Client: The target is the IrrE N-terminal-like domain-containing protein: MNYESLLEEADSQGIIIKERPLLANDGRIRGTQILIRQDMPDCQKACVLAEELGHYHTTTGDILDQSEASNQKQERTARLWAYHKMITLERLVAAKEAGCRNRYEVAEHLNVTEEFLQEAIHCYQAKYGKGLQKDDYLILFEPFNIYKLV

The starting minibinder is: MSNFTREELLEVLTAIFKAGGLSEKQIEMLKNLSKSQLQEVFDSITEKAVYMDDDFNDDDEEVKVLPSSDEIKEVVAIAEKFNAEIIKNQ

Modelled complex:
Amino acid sequence: MNYESLLEEADSQGIIIKERPLLANDGRIRGTQILIRQDMPDCQKACVLAEELGHYHTTTGDILDQSEASNQKQERTARLWAYHKMITLERLVAAKEAGCRNRYEVAEHLNVTEEFLQEAIHCYQAKYGKGLQKDDYLILFEPFNIYKLV
Amino acid sequence: MSNFTREELLEVLTAIFKAGGLSEKQIEMLKNLSKSQLQEVFDSITEKAVYMDDDFNDDDEEVKVLPSSDEIKEVVAIAEKFNAEIIKNQ
Repeated sequence: MNYESLLEEADSQGIIIKERPLLANDGRIRGTQILIRQDMPDCQKACVLAEELGHYHTTTGDILDQSEASNQKQERTARLWAYHKMITLERLVAAKEAGCRNRYEVAEHLNVTEEFLQEAIHCYQAKYGKGLQKDDYLILFEPFNIYKLV
Repeated sequence: MSNFTREELLEVLTAIFKAGGLSEKQIEMLKNLSKSQLQEVFDSITEKAVYMDDDFNDDDEEVKVLPSSDEIKEVVAIAEKFNAEIIKNQ
């Protein structure tokens, strides 16, 4: 998954993506239009676009509910959608199979920022705890590491 | 069967024990164990693992999640027994 693939997916859904010189935020969504700050690396644009797509896909329920708790839940839900979109357990295993040795190399392989990867790993830790086994791999979330069990 | 080397088992078990919140002293004793003893400790941990849904993969339903810290501490008794036997035979 990379920025170009996300753009293609958004286009297929009727979502209009425009790159603009935004000052306050890296991304913005209004209806079916998403604005992305133009002076970012593609991996950062991908992360921002995934988060805005998260808002598009997960904004449900009563839009008149403007409580702080409801807004925080919507933002967390959108971020979780973005993390699941960009960083699956299967893709983490694929990064290890490709020879990635650290968080920087994994993030580069996944076309995401290292910060985005770290945030996603924290979410995995919150859901699964200390770690899990997927197929022949052991994934530990703190410290983050992937071991082949063979 | 697992084809782990002793060094791989030691590395993985060290990481698991740290994640389980075990002391440095408990972790250090793993260095005294043979490959077969480390394998038995590892097998005991994986036997206690639980399954959860893999929400991030559309065709995988479950992943095998490491057991709780309390369950990892139960497995430490196995390693402590092996370590005591080694010390007794020195």

Consultant: Every structure and effect here is a computed prediction, with no experimental confirmation.

Client: Does the binder mutation F4W leave predicted binding intact?

Consultant: Yes, essentially untouched. In this loop, tryptophan covers target K148 and L149 as phenylalanine does and adds hydrogen bonds to their backbone, but binder F42 loses contact with L149. The parent sequence stays.

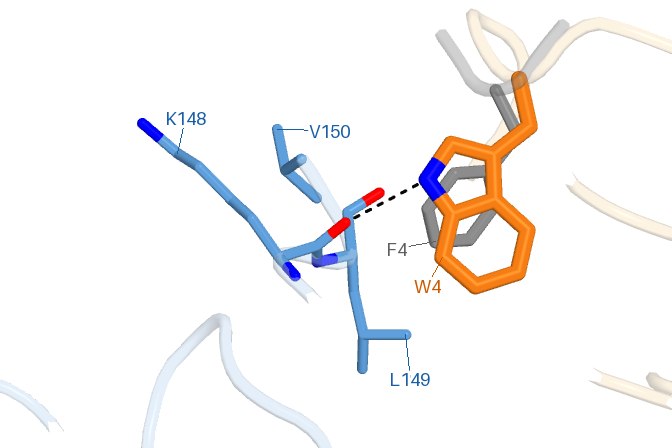
F4W beside target K148 and L149, with the old side chain gray, the new one orange and target residues blue. The close-ups each come from a single predicted structure, whose polar contacts are dashed; the discussion ignores those that don't recur across predictions.

Client: Characterise the predicted outcome of D54L, K64T and V65M.

Consultant: Impaired binding, with no reliable pose, so we drop them. In the parent's second strand, K64 pairs backbones with target Q133 and V65 rests against target Y128 and L132. Longer methionine may fit poorly, though the loop mutation D54L could also contribute.

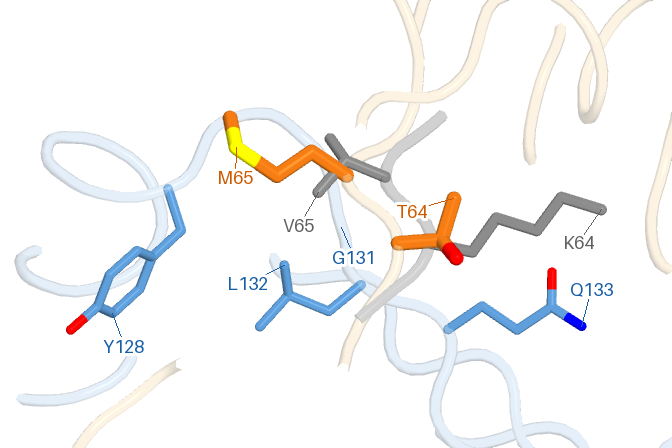
V65M and K64T near target Y128, L132 and Q133.

Client: What happens to binding in the F4K, S69D mutant?

Consultant: It likely goes up, and this becomes the parent sequence. K4 gives up phenylalanine's contacts, while D69 in the fourth helix forms a new salt bridge with target K130. That charge pairing is a plausible cause, but it is not tested alone.

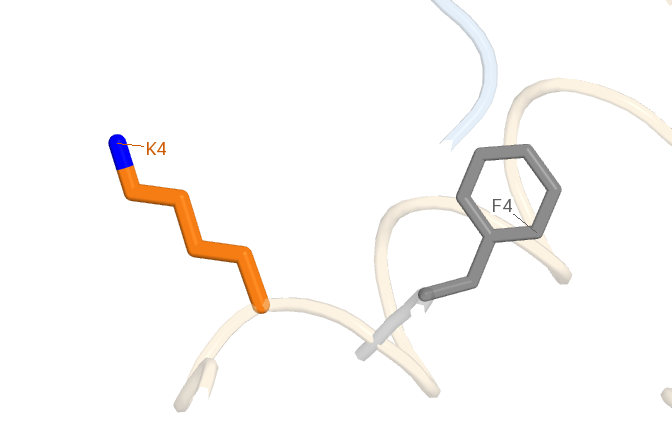
F4K, with the old binder laid onto the new pose and no target residue close enough to draw.

Client: Do D53T and L66Q leave binding intact?

Consultant: No, predicted binding falls sharply and the pose becomes uncertain. D53 only grazes target Y128, whereas L66 hydrogen-bonds to target G131 through the backbone and contacts target L138. Polar glutamine may suit that greasy spot poorly.

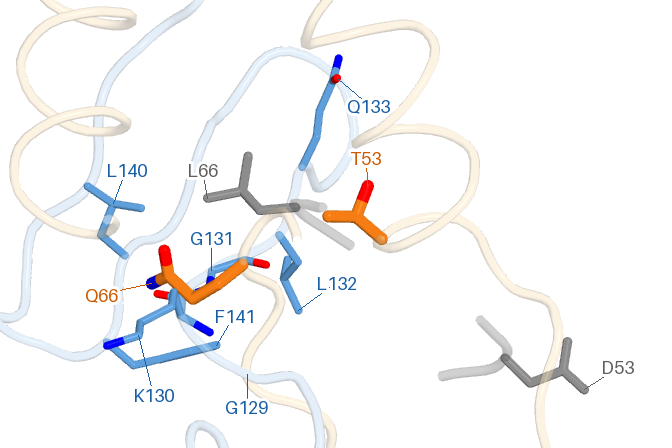
L66Q and D53T laid onto the parent's pose, near target G131, L132 and L140.

Client: Characterise the outcome of D55Y with F56Q.

Consultant: Unchanged predicted binding, so the parent stays. This binder loop loses its salt bridges to target K127 and K134, and Q56 keeps contact with target H84 but not Y124. Those charge pairs seem dispensable.

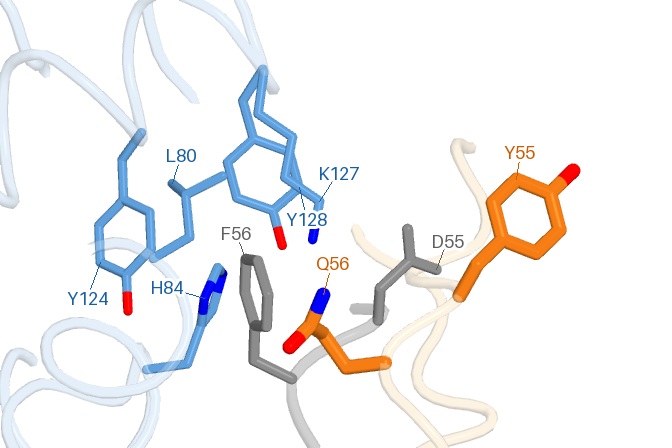
F56Q and D55Y near target H84, Y124 and K127.

Client: What happens with F42D and F56M?

Consultant: Binding likely drops steeply, with no dependable pose. F42, in the third helix, lies against target L149, and F56 against target H84 and Y124. Since position 56 tolerates glutamine in the previous mutant, I suspect the charge replacing hydrophobic F42.

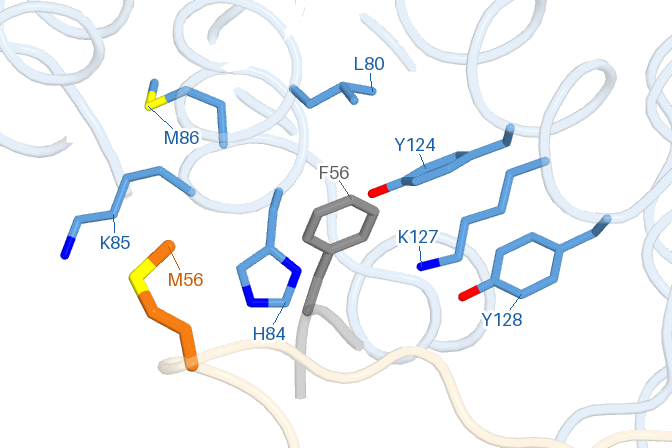
F56M laid onto the parent's pose, near target H84 and Y124.

Client: Do A15G, D54A and E71D leave predicted binding intact?

Consultant: Yes, about level, and we keep the parent. G15 in the first helix loosens contact with target Y147. A54 trades a hydrogen bond to target Y128 and a salt bridge to target K134 for packing against Y128. Position 71 stays off the interface.

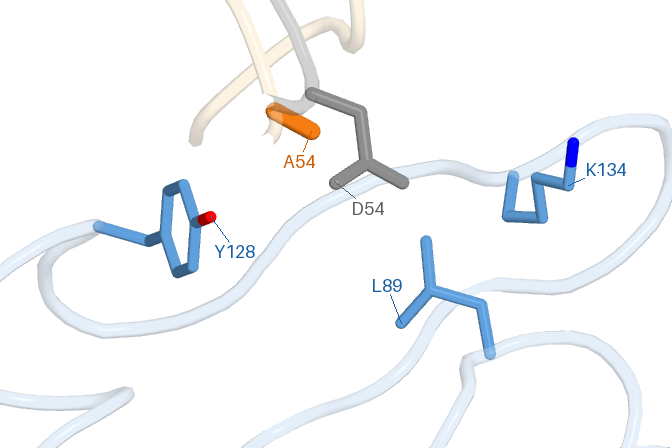
D54A near target L89, Y128 and K134.

Client: Characterise the outcome of I72F.

Consultant: Improved predicted binding, giving a new parent sequence. This fourth-helix ring only brushes target K130. Elsewhere, binder F56 gains target Y128, while binder V63 exchanges Y128 for target K134. The benefit may be indirect, as the ring's own contact explains little.

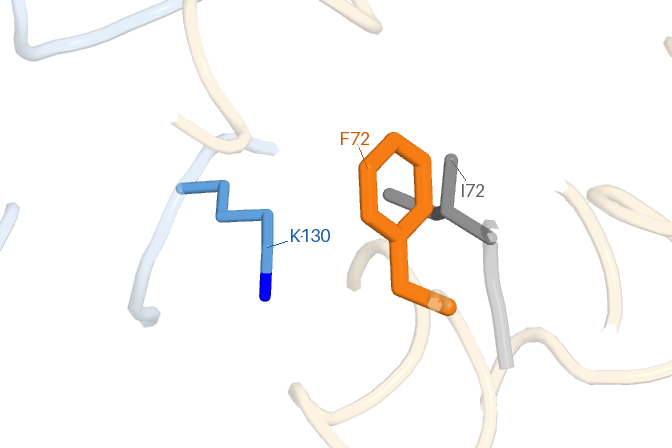
I72F beside target K130.

Client: What happens with A15Y, I16E, K18W and K64Q?

Consultant: Binding likely falls a long way, and no convincing pose emerges. In the parent, A15 meets target Y147 and I16 meets target L138. Bulk and charge could both disturb that hydrophobic face, but four mutations leave the cause open.

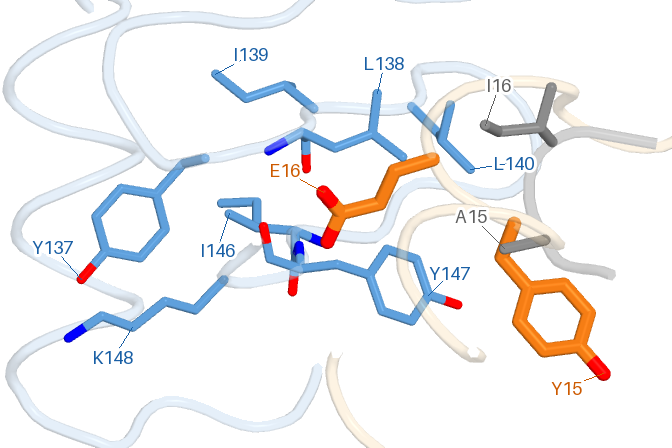
I16E and A15Y laid onto the parent's pose, near target L138, L140 and Y147.

Client: Do V12M, K64N and V65T leave binding intact?

Consultant: No, the predicted loss is large and the pose unreliable. V12 only skims target L138 and L149, while the other two lie in the strand that pairs with the target. Threonine brings a hydroxyl to valine's spot against target Y128, and asparagine favors strands less than lysine; either might hurt.

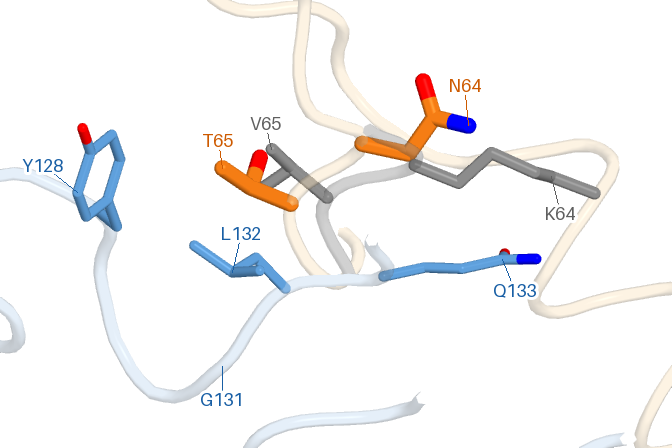
V65T and K64N near target Y128, L132 and Q133.

Client: Characterise the outcome of V12Q with F56Y.

Consultant: Impaired predicted binding, so both are dropped. Q12 reaches target Y147, but Y56 retains only target H84, losing L89, Y124 and Y128. Its added hydroxyl may be unwelcome there, although polar Q12 could share the blame.

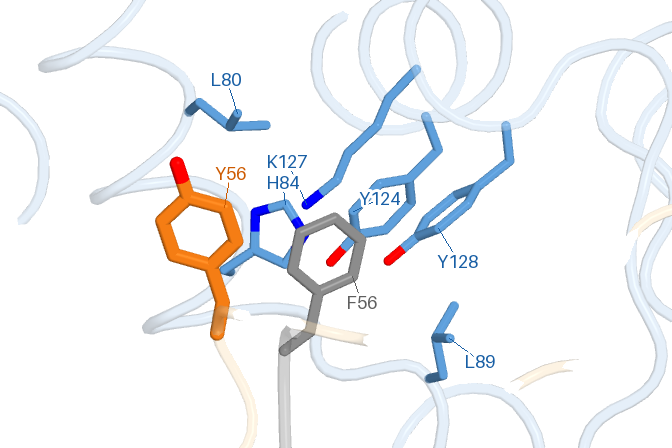
F56Y near target H84, L89, Y124 and Y128.

Client: What happens with M1F, A15T and L66N?

Consultant: Binding likely goes far down, with no trustworthy pose. The original residues contact target L149, Y147 and the K130–G131 segment, respectively. A polar replacement for L66 again accompanies a large loss, though not in isolation.

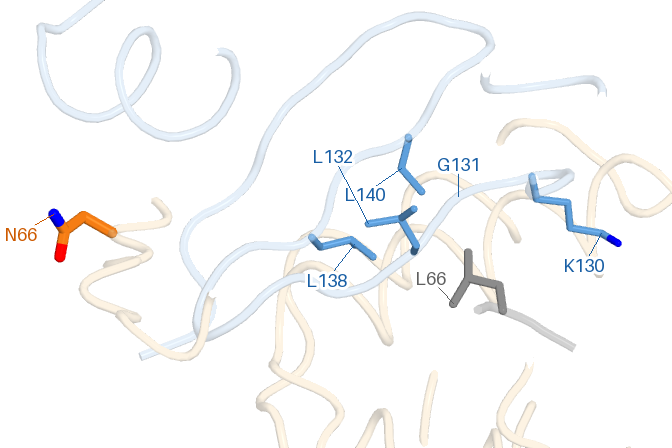
L66N laid onto the parent's pose, near target K130, G131 and L138.

Client: Do V12I, T14S, G20A and I27V leave binding intact?

Consultant: Yes, they are predicted to improve it, and all enter the parent sequence. I12 now packs against target Y147 and L149, and A20 against target K130, while S14 and V27 make no lasting target contact. Slightly larger nonpolar groups plausibly fill gaps along the first helix.

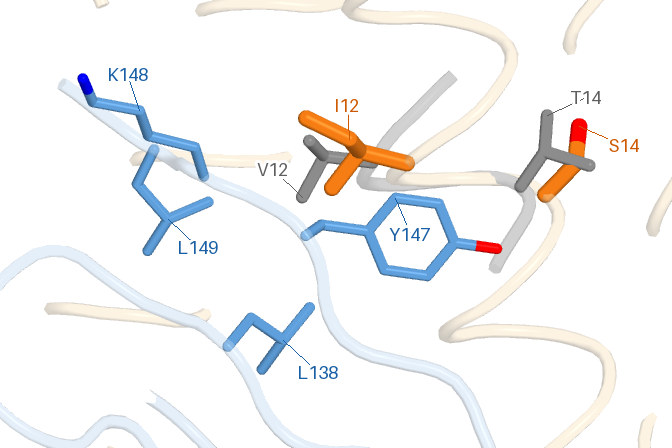
V12I and T14S near target L138, Y147 and L149.

Client: Characterise the outcome of L66F.

Consultant: Severely impaired predicted binding, so leucine stays. Phenylalanine keeps the backbone hydrogen bond to target G131 and reaches target L138 and L140, but loses K130. Extra contacts need not help: this site seems to require leucine's shape as well as its greasiness.

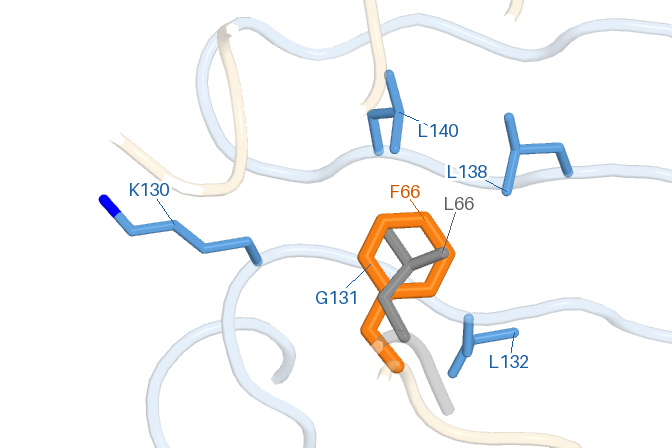
L66F among target K130, G131, L138 and L140.

Client: What happens with A49M, D54A and D55S?

Consultant: Binding likely rises, and all three join the parent sequence. Salt bridges to target K134 and K127 go, A54 settles against target Y128, and binder F56 gains target W81. M49 just grazes target Q133. The less acidic loop may nestle better, but D54A also appears in an earlier neutral mutant, so it cannot take sole credit.

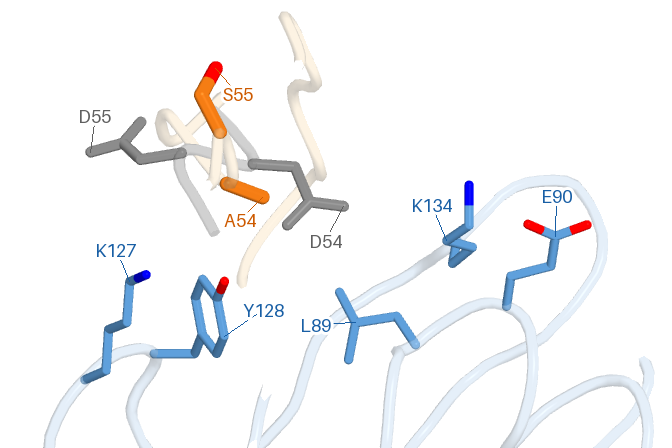
D54A and D55S near target K127, Y128 and K134.

Client: Do D53Y and K64L leave binding intact?

Consultant: No, predicted binding weakens. L64 keeps the backbone pairing and adds packing with target Q133, and Y53 hardly meets target Y128. However, binder F56 loses target W81 and binder V65 loses Y128, suggesting that neighbors are nudged out of place.

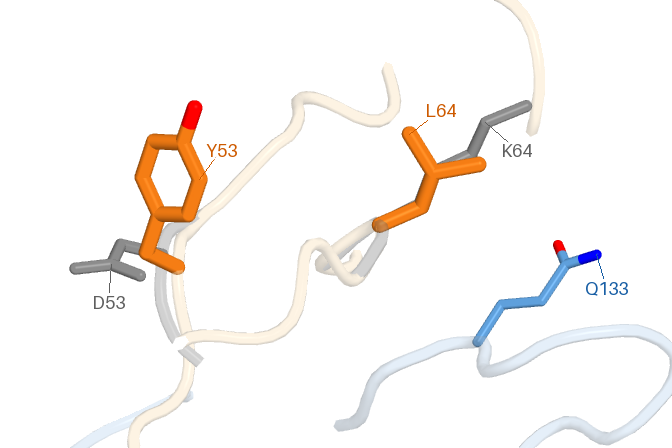
K64L and D53Y, with target Q133.

Client: Characterise the outcome of A15M, A19K, D53S and V63A.

Consultant: Greatly impaired predicted binding, without a credible pose. A15 and A19 sit against target Y147 and L140, where long side chains may not fit. V63A also trims a side chain resting on target Y128 and L132. Their effects cannot be separated.

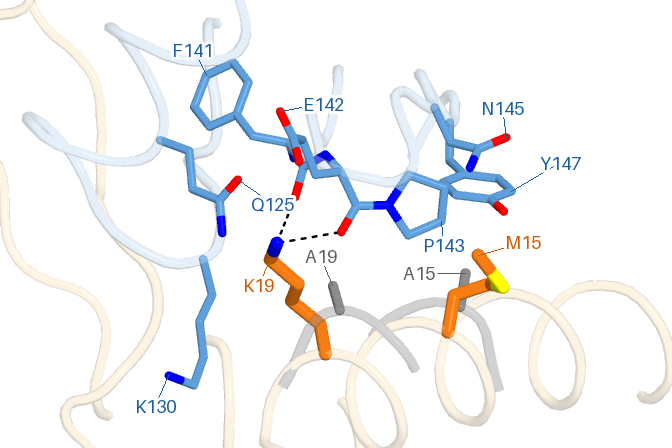
A19K and A15M near target K130, E142 and Y147.

Client: Which design is best overall?

Consultant: The parent sequence carrying F4K, V12I, T14S, G20A, I27V, A49M, D54A, D55S, S69D and I72F. It is predicted to bind far better than the start, with a confident interface: MSNKTREELLEILSAIFKAAGLSEKQVEMLKNLSKSQLQEVFDSITEKMVYMDASFNDDDEEVKVLPSDDEFKEVVAIAEKFNAEIIKNQ

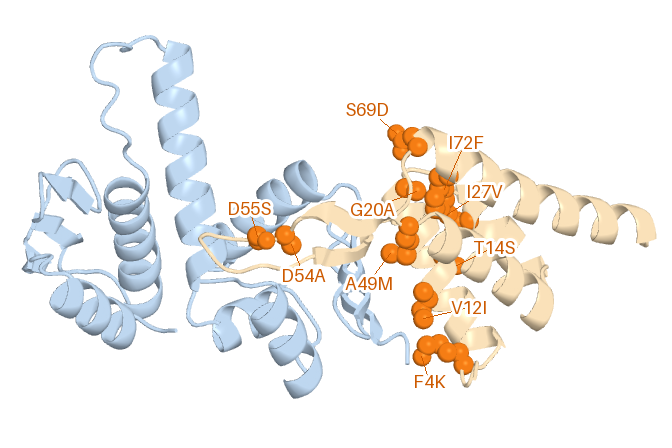
The final complex, with the target pale blue, the binder pale orange and side chains that differ from the start as orange spheres.

Client: What does this target want from a binder?

Consultant: The predictions favor a snug hydrophobic face against target L138, L140, Y147 and L149, built from binder I12, I16 and F42, with small alanines at 15 and 19. They also favor a strand held by backbone hydrogen bonds from binder K64 and L66 to target Q133 and G131. Valines at 63 and 65 join M52 and A54 around target Y128, and F56 meets target W81 and H84.

The acidic residues at 54 and 55 appear expendable, and the D69 salt bridge is not evident in the final interface. Avoid phenylalanine at 66, the clearest single result. More tentatively, since these mutations come in groups, avoid polar residues at 65 or 66, charge at 16 or 42, and bulk at 15 or 19.